# Binding beside a proline in an OmpR family regulator

A proline sits in the loop just beyond a short strand of our target, a DNA-binding response regulator of the OmpR family from Brevundimonas. A 93-residue minibinder gathers its helices around that proline. All structures and binding effects described here come from computation, and none has been measured.

Target sequence: MENYLAAILTPAGKRRLDLTLTEFRILAHMVRTPLRVFSRSEIMQACFPNQSVLERTIDSHVSHLRRKLDAADAAGLLTNVRGVGYRLEAEV

Starting design: QEQEQEEEEAEAAVALDYIYLKEKGGPPLVLFRGPAEKKLSKKQRRALRRNFRRAQRQLRRLERNGESKDEQSIYRRMVESYRERIKQQQQQQ

Computed backbone of the complex, before any changes:
Amino acid sequence: MENYLAAILTPAGKRRLDLTLTEFRILAHMVRTPLRVFSRSEIMQACFPNQSVLERTIDSHVSHLRRKLDAADAAGLLTNVRGVGYRLEAEV
Amino acid sequence: QEQEQEEEEAEAAVALDYIYLKEKGGPPLVLFRGPAEKKLSKKQRRALRRNFRRAQRQLRRLERNGESKDEQSIYRRMVESYRERIKQQQQQQ
Repeated sequence: MENYLAAILTPAGKRRLDLTLTEFRILAHMVRTPLRVFSRSEIMQACFPNQSVLERTIDSHVSHLRRKLDAADAAGLLTNVRGVGYRLEAEV
Repeated sequence: QEQEQEEEEAEAAVALDYIYLKEKGGPPLVLFRGPAEKKLSKKQRRALRRNFRRAQRQLRRLERNGESKDEQSIYRRMVESYRERIKQQQQQQ
């Protein structure tokens, strides 16, 4: 196994998500507390500790992550809460 | 073409999907995503039973191959969730 794996498990089988490490870490952090709204600062502190990379790159990573989830039949799972941050919509 | 879309919509409406994340050396993280619909159409009930059978097939395959305890556990949960949902639909009358 690679250093990480992301997949959707469906009745038809496993569908692998081809995430970058950054995208994986953002998603993994958010999965621990579904429905919580995460600010950019919270995502940076949790996923990029001790790094000097900043801010607008978070939006780019989340945008790419969202597109990959939408393409894998998980549309609407990752949403932007205007003026606050990002959230996983884990409800049915 | 339209029938294919309608079947996809019915399957999506009753899908019980699990997002699975695993980092080497870490615990698996699992997010459950299931349907919100309480009442299902006739087409959706057929899709539910079809998904149940498909999930059972996946579980049996994984058990035979002796692969991934995490995936086996997730599919056992999926199968049980489908079984309960089907039981609820039968009692709805």

The binder's first strand pairs with the target's backbone at Leu5, Ala7 and Leu9. Both binder strands lean on the target helix running through Phe24 and Val31, while the binder's second and third helices meet the loop at Pro11. Each design mutates the running best and is compared with it.

## The strand's end and the proline loop

The first design changes the binder's Glu23 to Ala. The glutamate lies against target Phe24 and forms a salt bridge with Arg25. Predicted affinity falls. Alanine still touches Phe24 but cannot pair with a charge, which may explain the loss.

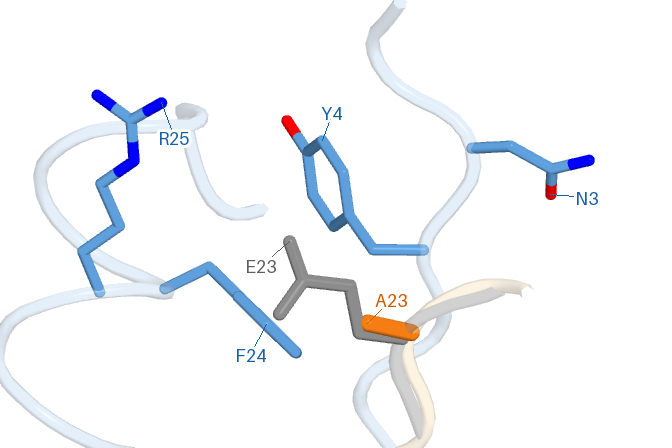
Glu23 to Ala near target Phe24 and Arg25, with the old side chain gray, the new one orange and target residues blue. Dashes in these pictures mark polar contacts in a single prediction; the text goes by what most predictions agree on, which may be fewer bonds.

Next comes Gln58 to Leu, in the binder's second helix, where glutamine hydrogen-bonds to the backbone of target Ala12 and rests on Gly13. Predicted affinity holds about level. Leucine only grazes the loop, so that hydrogen bond seems dispensable. The starting design remains the running best.

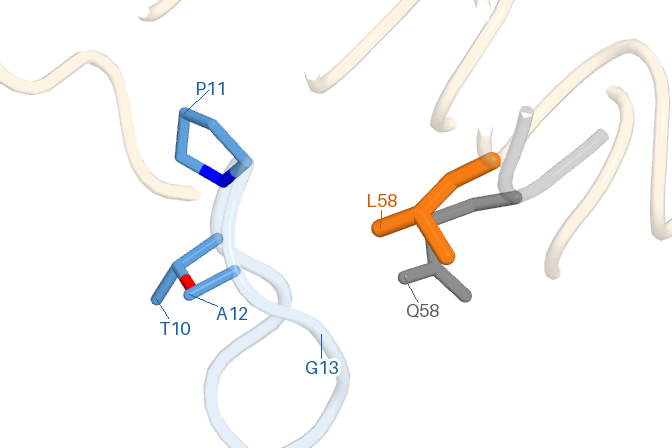
Gln58 to Leu beside the target loop from Thr10 to Gly13.

Glu23 to Asp, Pro35 to Gln and Met78 to Asp arrive together. Glu23 meets target Phe24 and Arg25, Pro35 has no steady contact, and Met78 covers target Leu9, Thr10 and Pro11. Predicted affinity falls sharply. The binder adopts a different pose, with Asp78 hydrogen-bonded to target Thr22, Gln35 bonded to Asn3 and Asp23 brushing Glu91. A charge may suit the largely nonpolar patch by Pro11 poorly, though no mutation is isolated.

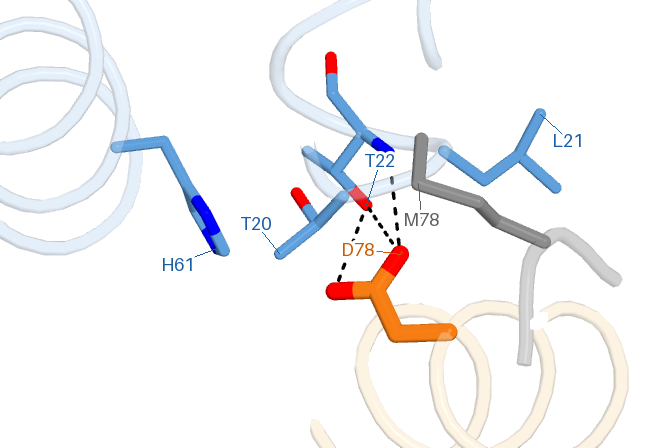
Met78 to Asp near target Thr20, Leu21, Thr22 and His61, with the old binder laid onto the new pose.

Leu16 to Met alters a binder loop residue that just brushes target Leu9 and Pro11. Here predicted affinity rises, and Met16 is carried forward in the new running best. Methionine adds only a faint touch on Thr10, so the contacts do not explain the gain.

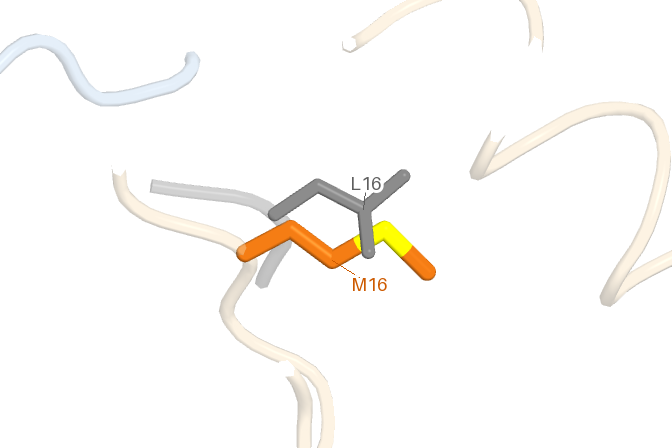
Leu16 to Met, with no target residue close enough to draw.

## The first strand and the helices

The next design combines Tyr20 to Lys, Leu21 to Phe and Glu23 to His. Tyr20 lies on target Leu5 and pairs with Ala7. Leu21 nestles among target Ala6, Phe24, Leu27, Ala28 and Val31, and Glu23 now contacts only Phe24. The result is a steep fall in predicted affinity. No reliable pose emerges, perhaps because so much of the strand's packing changes at once.

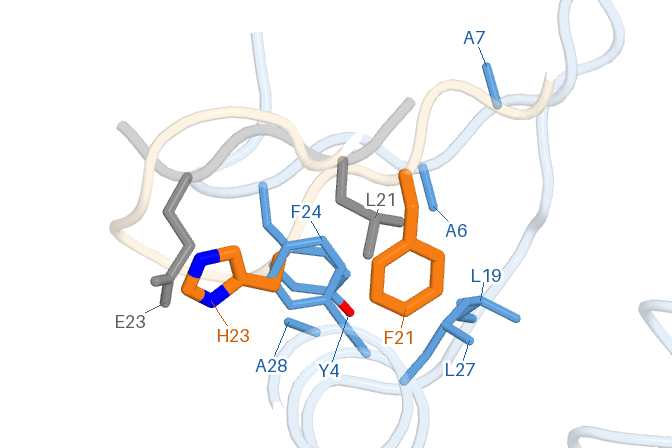
Leu21 to Phe and Glu23 to His near target Ala6, Phe24, Leu27 and Ala28, with the variant laid onto the earlier pose.

Tyr18 to Leu comes with Gln58 to Arg and Ile86 to Leu. Tyr18 pairs with the backbone of target Leu9, Gln58 bonds to Ala12, and Ile86 makes no lasting contact. Predicted affinity falls a long way. The strand pairing survives, and Arg58 rests on Gly13 without the Ala12 bond. Elsewhere, binder Arg33 loses its bond to target Ala74, and binder Leu31 gains Leu77. Losing the Ala12 bond was tolerated before, so the cause is unclear.

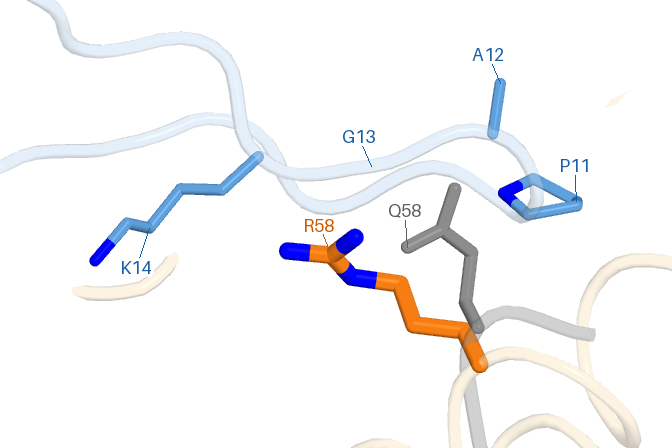
Gln58 to Arg beside target Pro11, Ala12, Gly13 and Lys14.

Ser73 to Ala changes a position in the binder's third helix with no steady target contact. Predicted affinity barely moves. Alanine makes no contact either, and the running best keeps its serine.

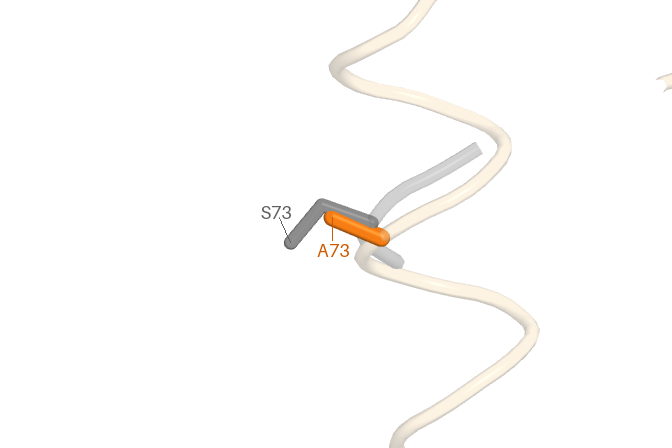
Ser73 to Ala, with no target residue within drawing range.

Another design joins Tyr20 to Gln, Glu71 to Gln and Tyr82 to Phe. Their original partners on the target are Leu5 and Ala7, Lys14 through a salt bridge, and Pro11, respectively. Predicted affinity falls heavily, and the complex cannot be placed with confidence. Removing an aromatic ring and a charge together could be responsible, but the effects cannot be separated.

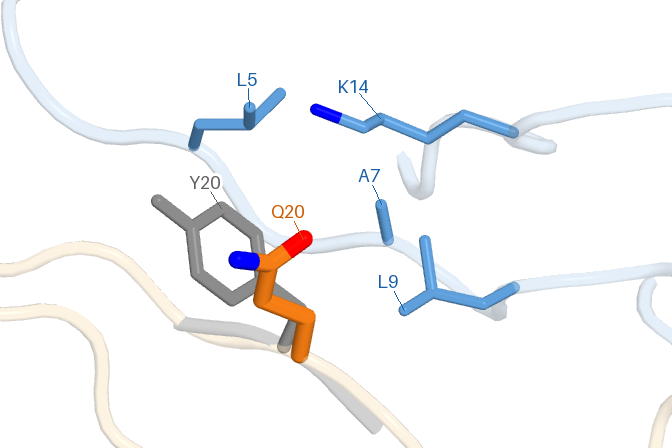
Tyr20 to Gln among target Leu5, Ala7, Leu9 and Lys14.

On the first strand, Tyr18 to Phe accompanies Lys22 to Thr and Glu23 to Lys. The old residues pair with target Leu9, pair with Leu5 and touch Phe24, respectively. A large fall in predicted affinity follows. Both backbone pairings persist, Thr22 adds packing on Leu5, and Lys23 trades Phe24 for Tyr4. A positive charge near target Arg25 may be unwelcome, though that is not tested alone.

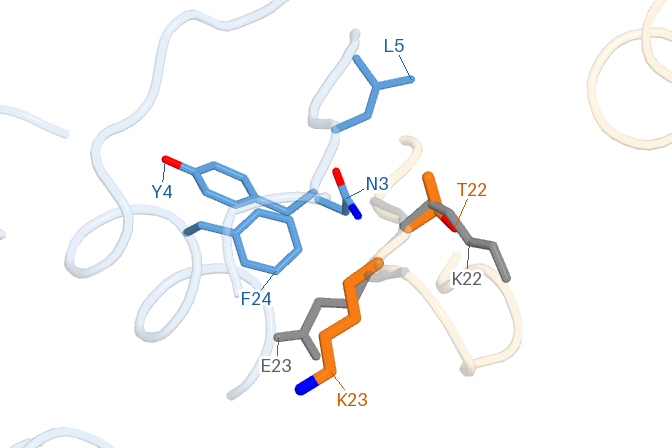
Lys22 to Thr and Glu23 to Lys near target Asn3, Tyr4, Leu5 and Phe24.

## Around the proline loop

The binder's helices take Arg54 to Trp, Glu71 to Asp and Met78 to Phe. Arg54 leans on target Pro11, Glu71 pairs with Lys14, and Met78 lies over Thr10 and Pro11. Predicted affinity falls drastically. With no dependable pose to inspect, crowding of the proline by rigid rings is only a guess.

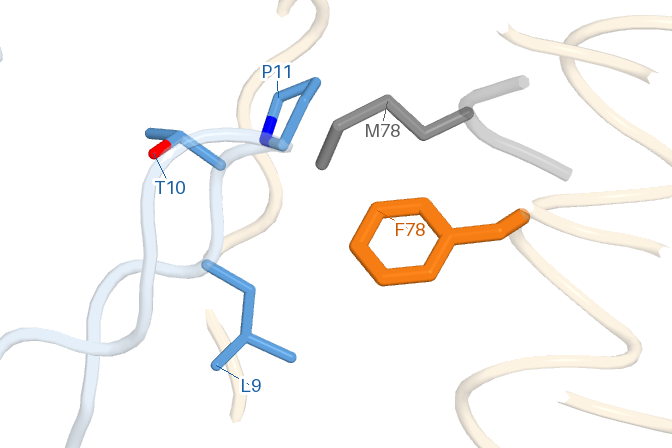
Met78 to Phe beside target Leu9, Thr10 and Pro11.

Met16 to Glu puts a charge where methionine skims target Leu9, Thr10 and Pro11. The design is essentially unchanged in predicted affinity, and Met16 stays. Glutamate skims the same residues, which suggests that this position needs no hydrophobic contact.

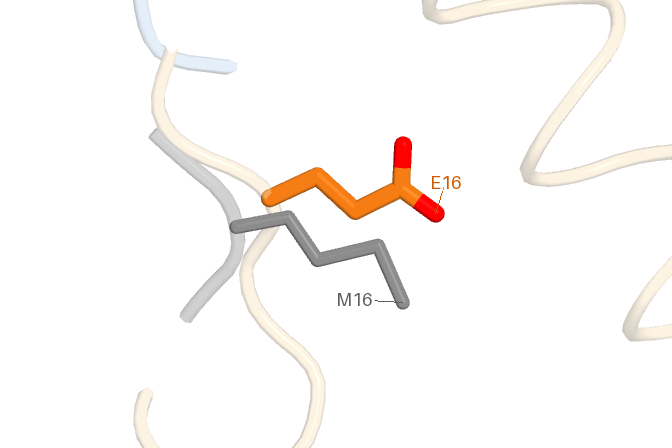
Met16 to Glu, with no target residue near enough to show.

## The hairpin's turn and second strand

Lys22 to Arg, Lys24 to Ser and Leu31 to Val make up the next design. The lysines pair with the backbone at target Leu5 and Asn3, while binder Leu31 reaches target Val31, Pro34 and Ala90. Predicted affinity falls. The backbone bonds remain, but the shorter valine no longer reaches Pro34, a possible cause.

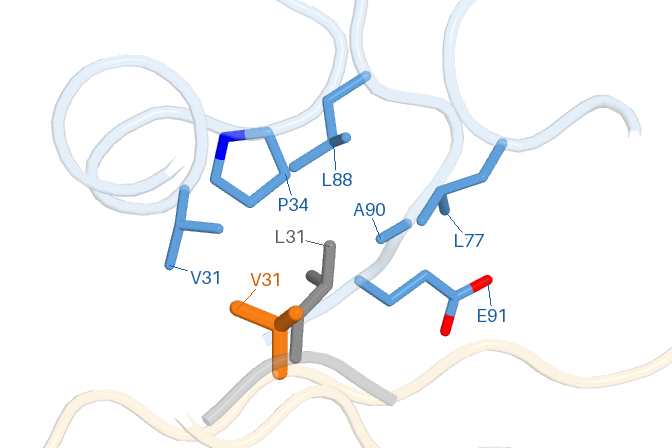
Binder Leu31 to Val near target Val31, Pro34 and Ala90.

Leu31 to Val also appears with Lys24 to Arg and Gln58 to Phe, replacing residues that meet target Pro34, Asn3 and Ala12, respectively. Again, predicted affinity falls. Arg24 keeps Asn3, Phe58 touches Gly13 without bonding to Ala12, and Pro34 is lost once more. The repetition casts suspicion on valine without isolating it.

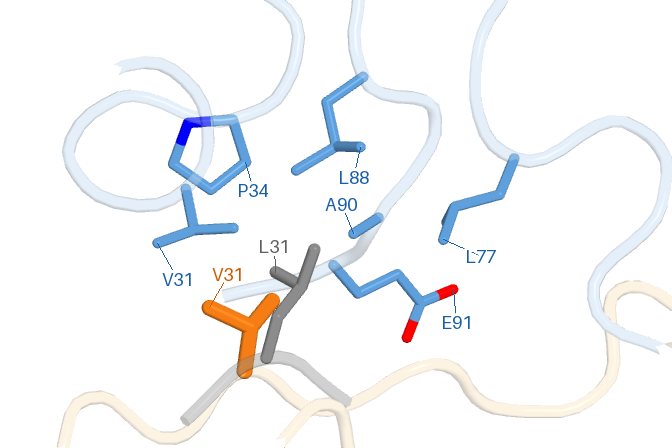
Binder Leu31 to Val amid target Val31, Pro34, Leu88 and Ala90.

## The contacts flanking the target strand

Met78 to Trp is a single mutation at the binder residue covering target Thr10 and Pro11. It brings a major fall in predicted affinity. Tryptophan touches both and adds Leu9, but its neighbors lose contacts: binder Gln58 and Tyr75 give up their bonds to target Ala12 and Thr10, and Ile74 leaves Leu9. The bulky ring probably pushes the helices off the loop.

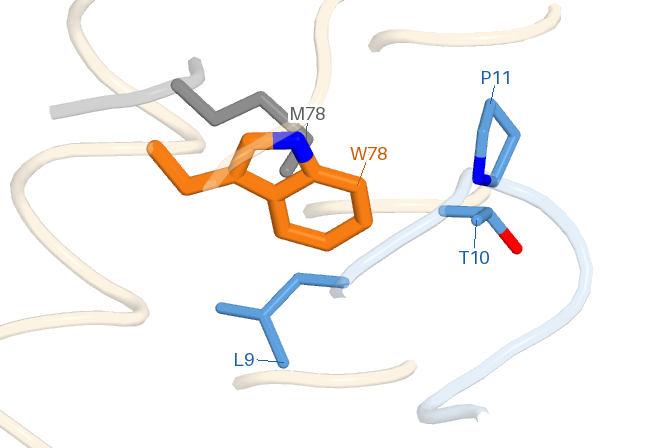
Met78 to Trp against target Leu9, Thr10 and Pro11.

Leu21 to Phe, now alone, changes the binder residue tucked between target Ala6 and the helix bearing Phe24, Leu27, Ala28 and Val31. Predicted affinity falls steeply. Phenylalanine keeps most of those partners, but both it and binder Leu29 lose Ala28. The pocket seems too tight for a ring, which could also account for the earlier design containing this mutation.

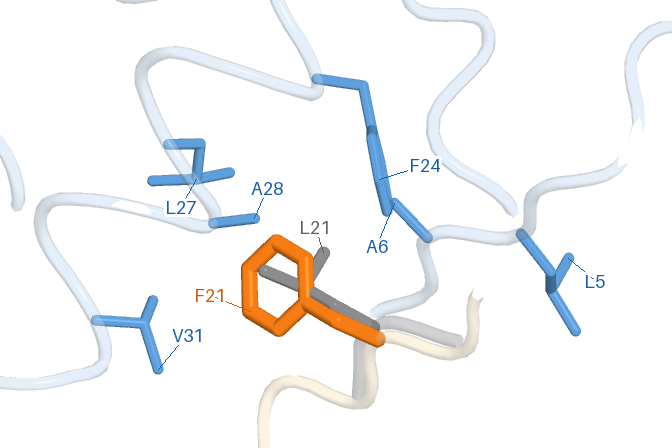
Leu21 to Phe among target Ala6, Phe24, Leu27, Ala28 and Val31.

Asp17 to Gln comes with Leu40 to Phe and Ser73 to Ala. Asp17 begins the binder's first strand and touches target Ile8, while the others have no steady contact. Predicted affinity rises, and all three mutations are carried forward.

Gln17 keeps Ile8, adds target Ala74 and hydrogen-bonds to the backbone of Asp73. Binder Arg33 leaves Ala74, gaining packing on target Leu77 and bonds to the backbone of Gly76 and Glu89. A longer, neutral side chain plausibly suits the approach to acidic Asp73. Phe40 and Ala73 make no steady contact, and Ala73 alone changed little, but the credit cannot be divided between Gln17 and Phe40.

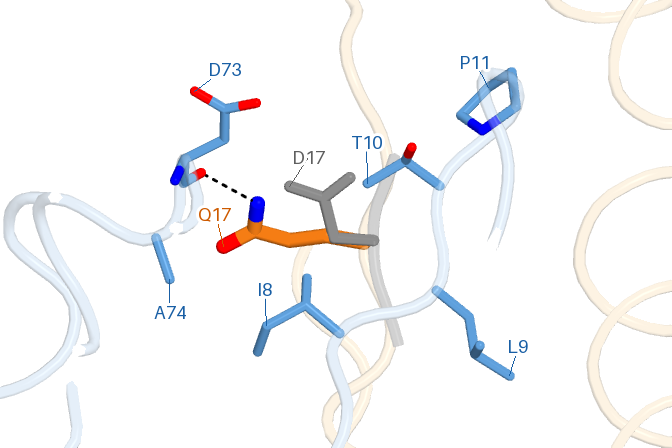
Asp17 to Gln near target Ile8, Asp73 and Ala74.

## The whole interface

That design is the overall best, carrying Leu16 to Met, Asp17 to Gln, Leu40 to Phe and Ser73 to Ala. Its predicted affinity is far above the starting design's, and its interface is modelled with confidence.

Final design: QEQEQEEEEAEAAVAMQYIYLKEKGGPPLVLFRGPAEKKFSKKQRRALRRNFRRAQRQLRRLERNGESKDEQAIYRRMVESYRERIKQQQQQQ

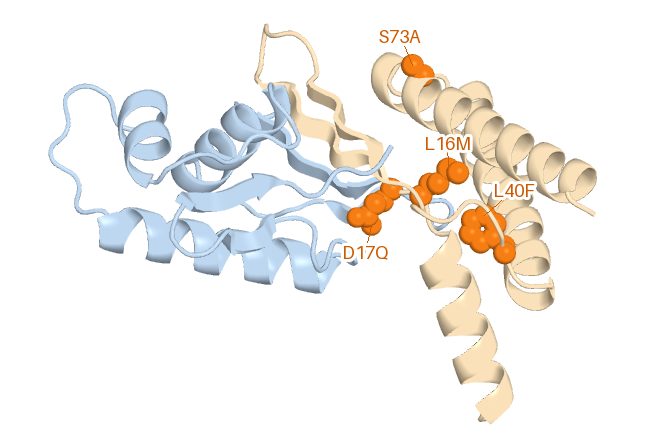
The final complex, with the target pale blue, the binder pale orange and side chains that differ from the start as orange spheres.

The predictions favor a binder strand that pairs with the target backbone from Asn3 to Leu9, with side chains sized to the surfaces on either side. The clearest preferences are leucine at binder position 21, against the target helix, and flexible methionine at 78, over Pro11. Avoid phenylalanine at the former and tryptophan at the latter. Glutamate is favored over alanine at 23, although its salt bridge to target Arg25 does not persist.

Evidence from combined mutations more tentatively favors tyrosines at binder positions 18 and 20, a leucine at 31 long enough to reach target Pro34, glutamate at 71 facing Lys14, and glutamine at 17 reaching the backbone of Asp73. Binder Tyr75 and Arg33 also hydrogen-bond to the target backbone, but were never varied. Positions 16, 58 and 73 allow some freedom. At the packed center, the predictions favor a close fit over added bulk.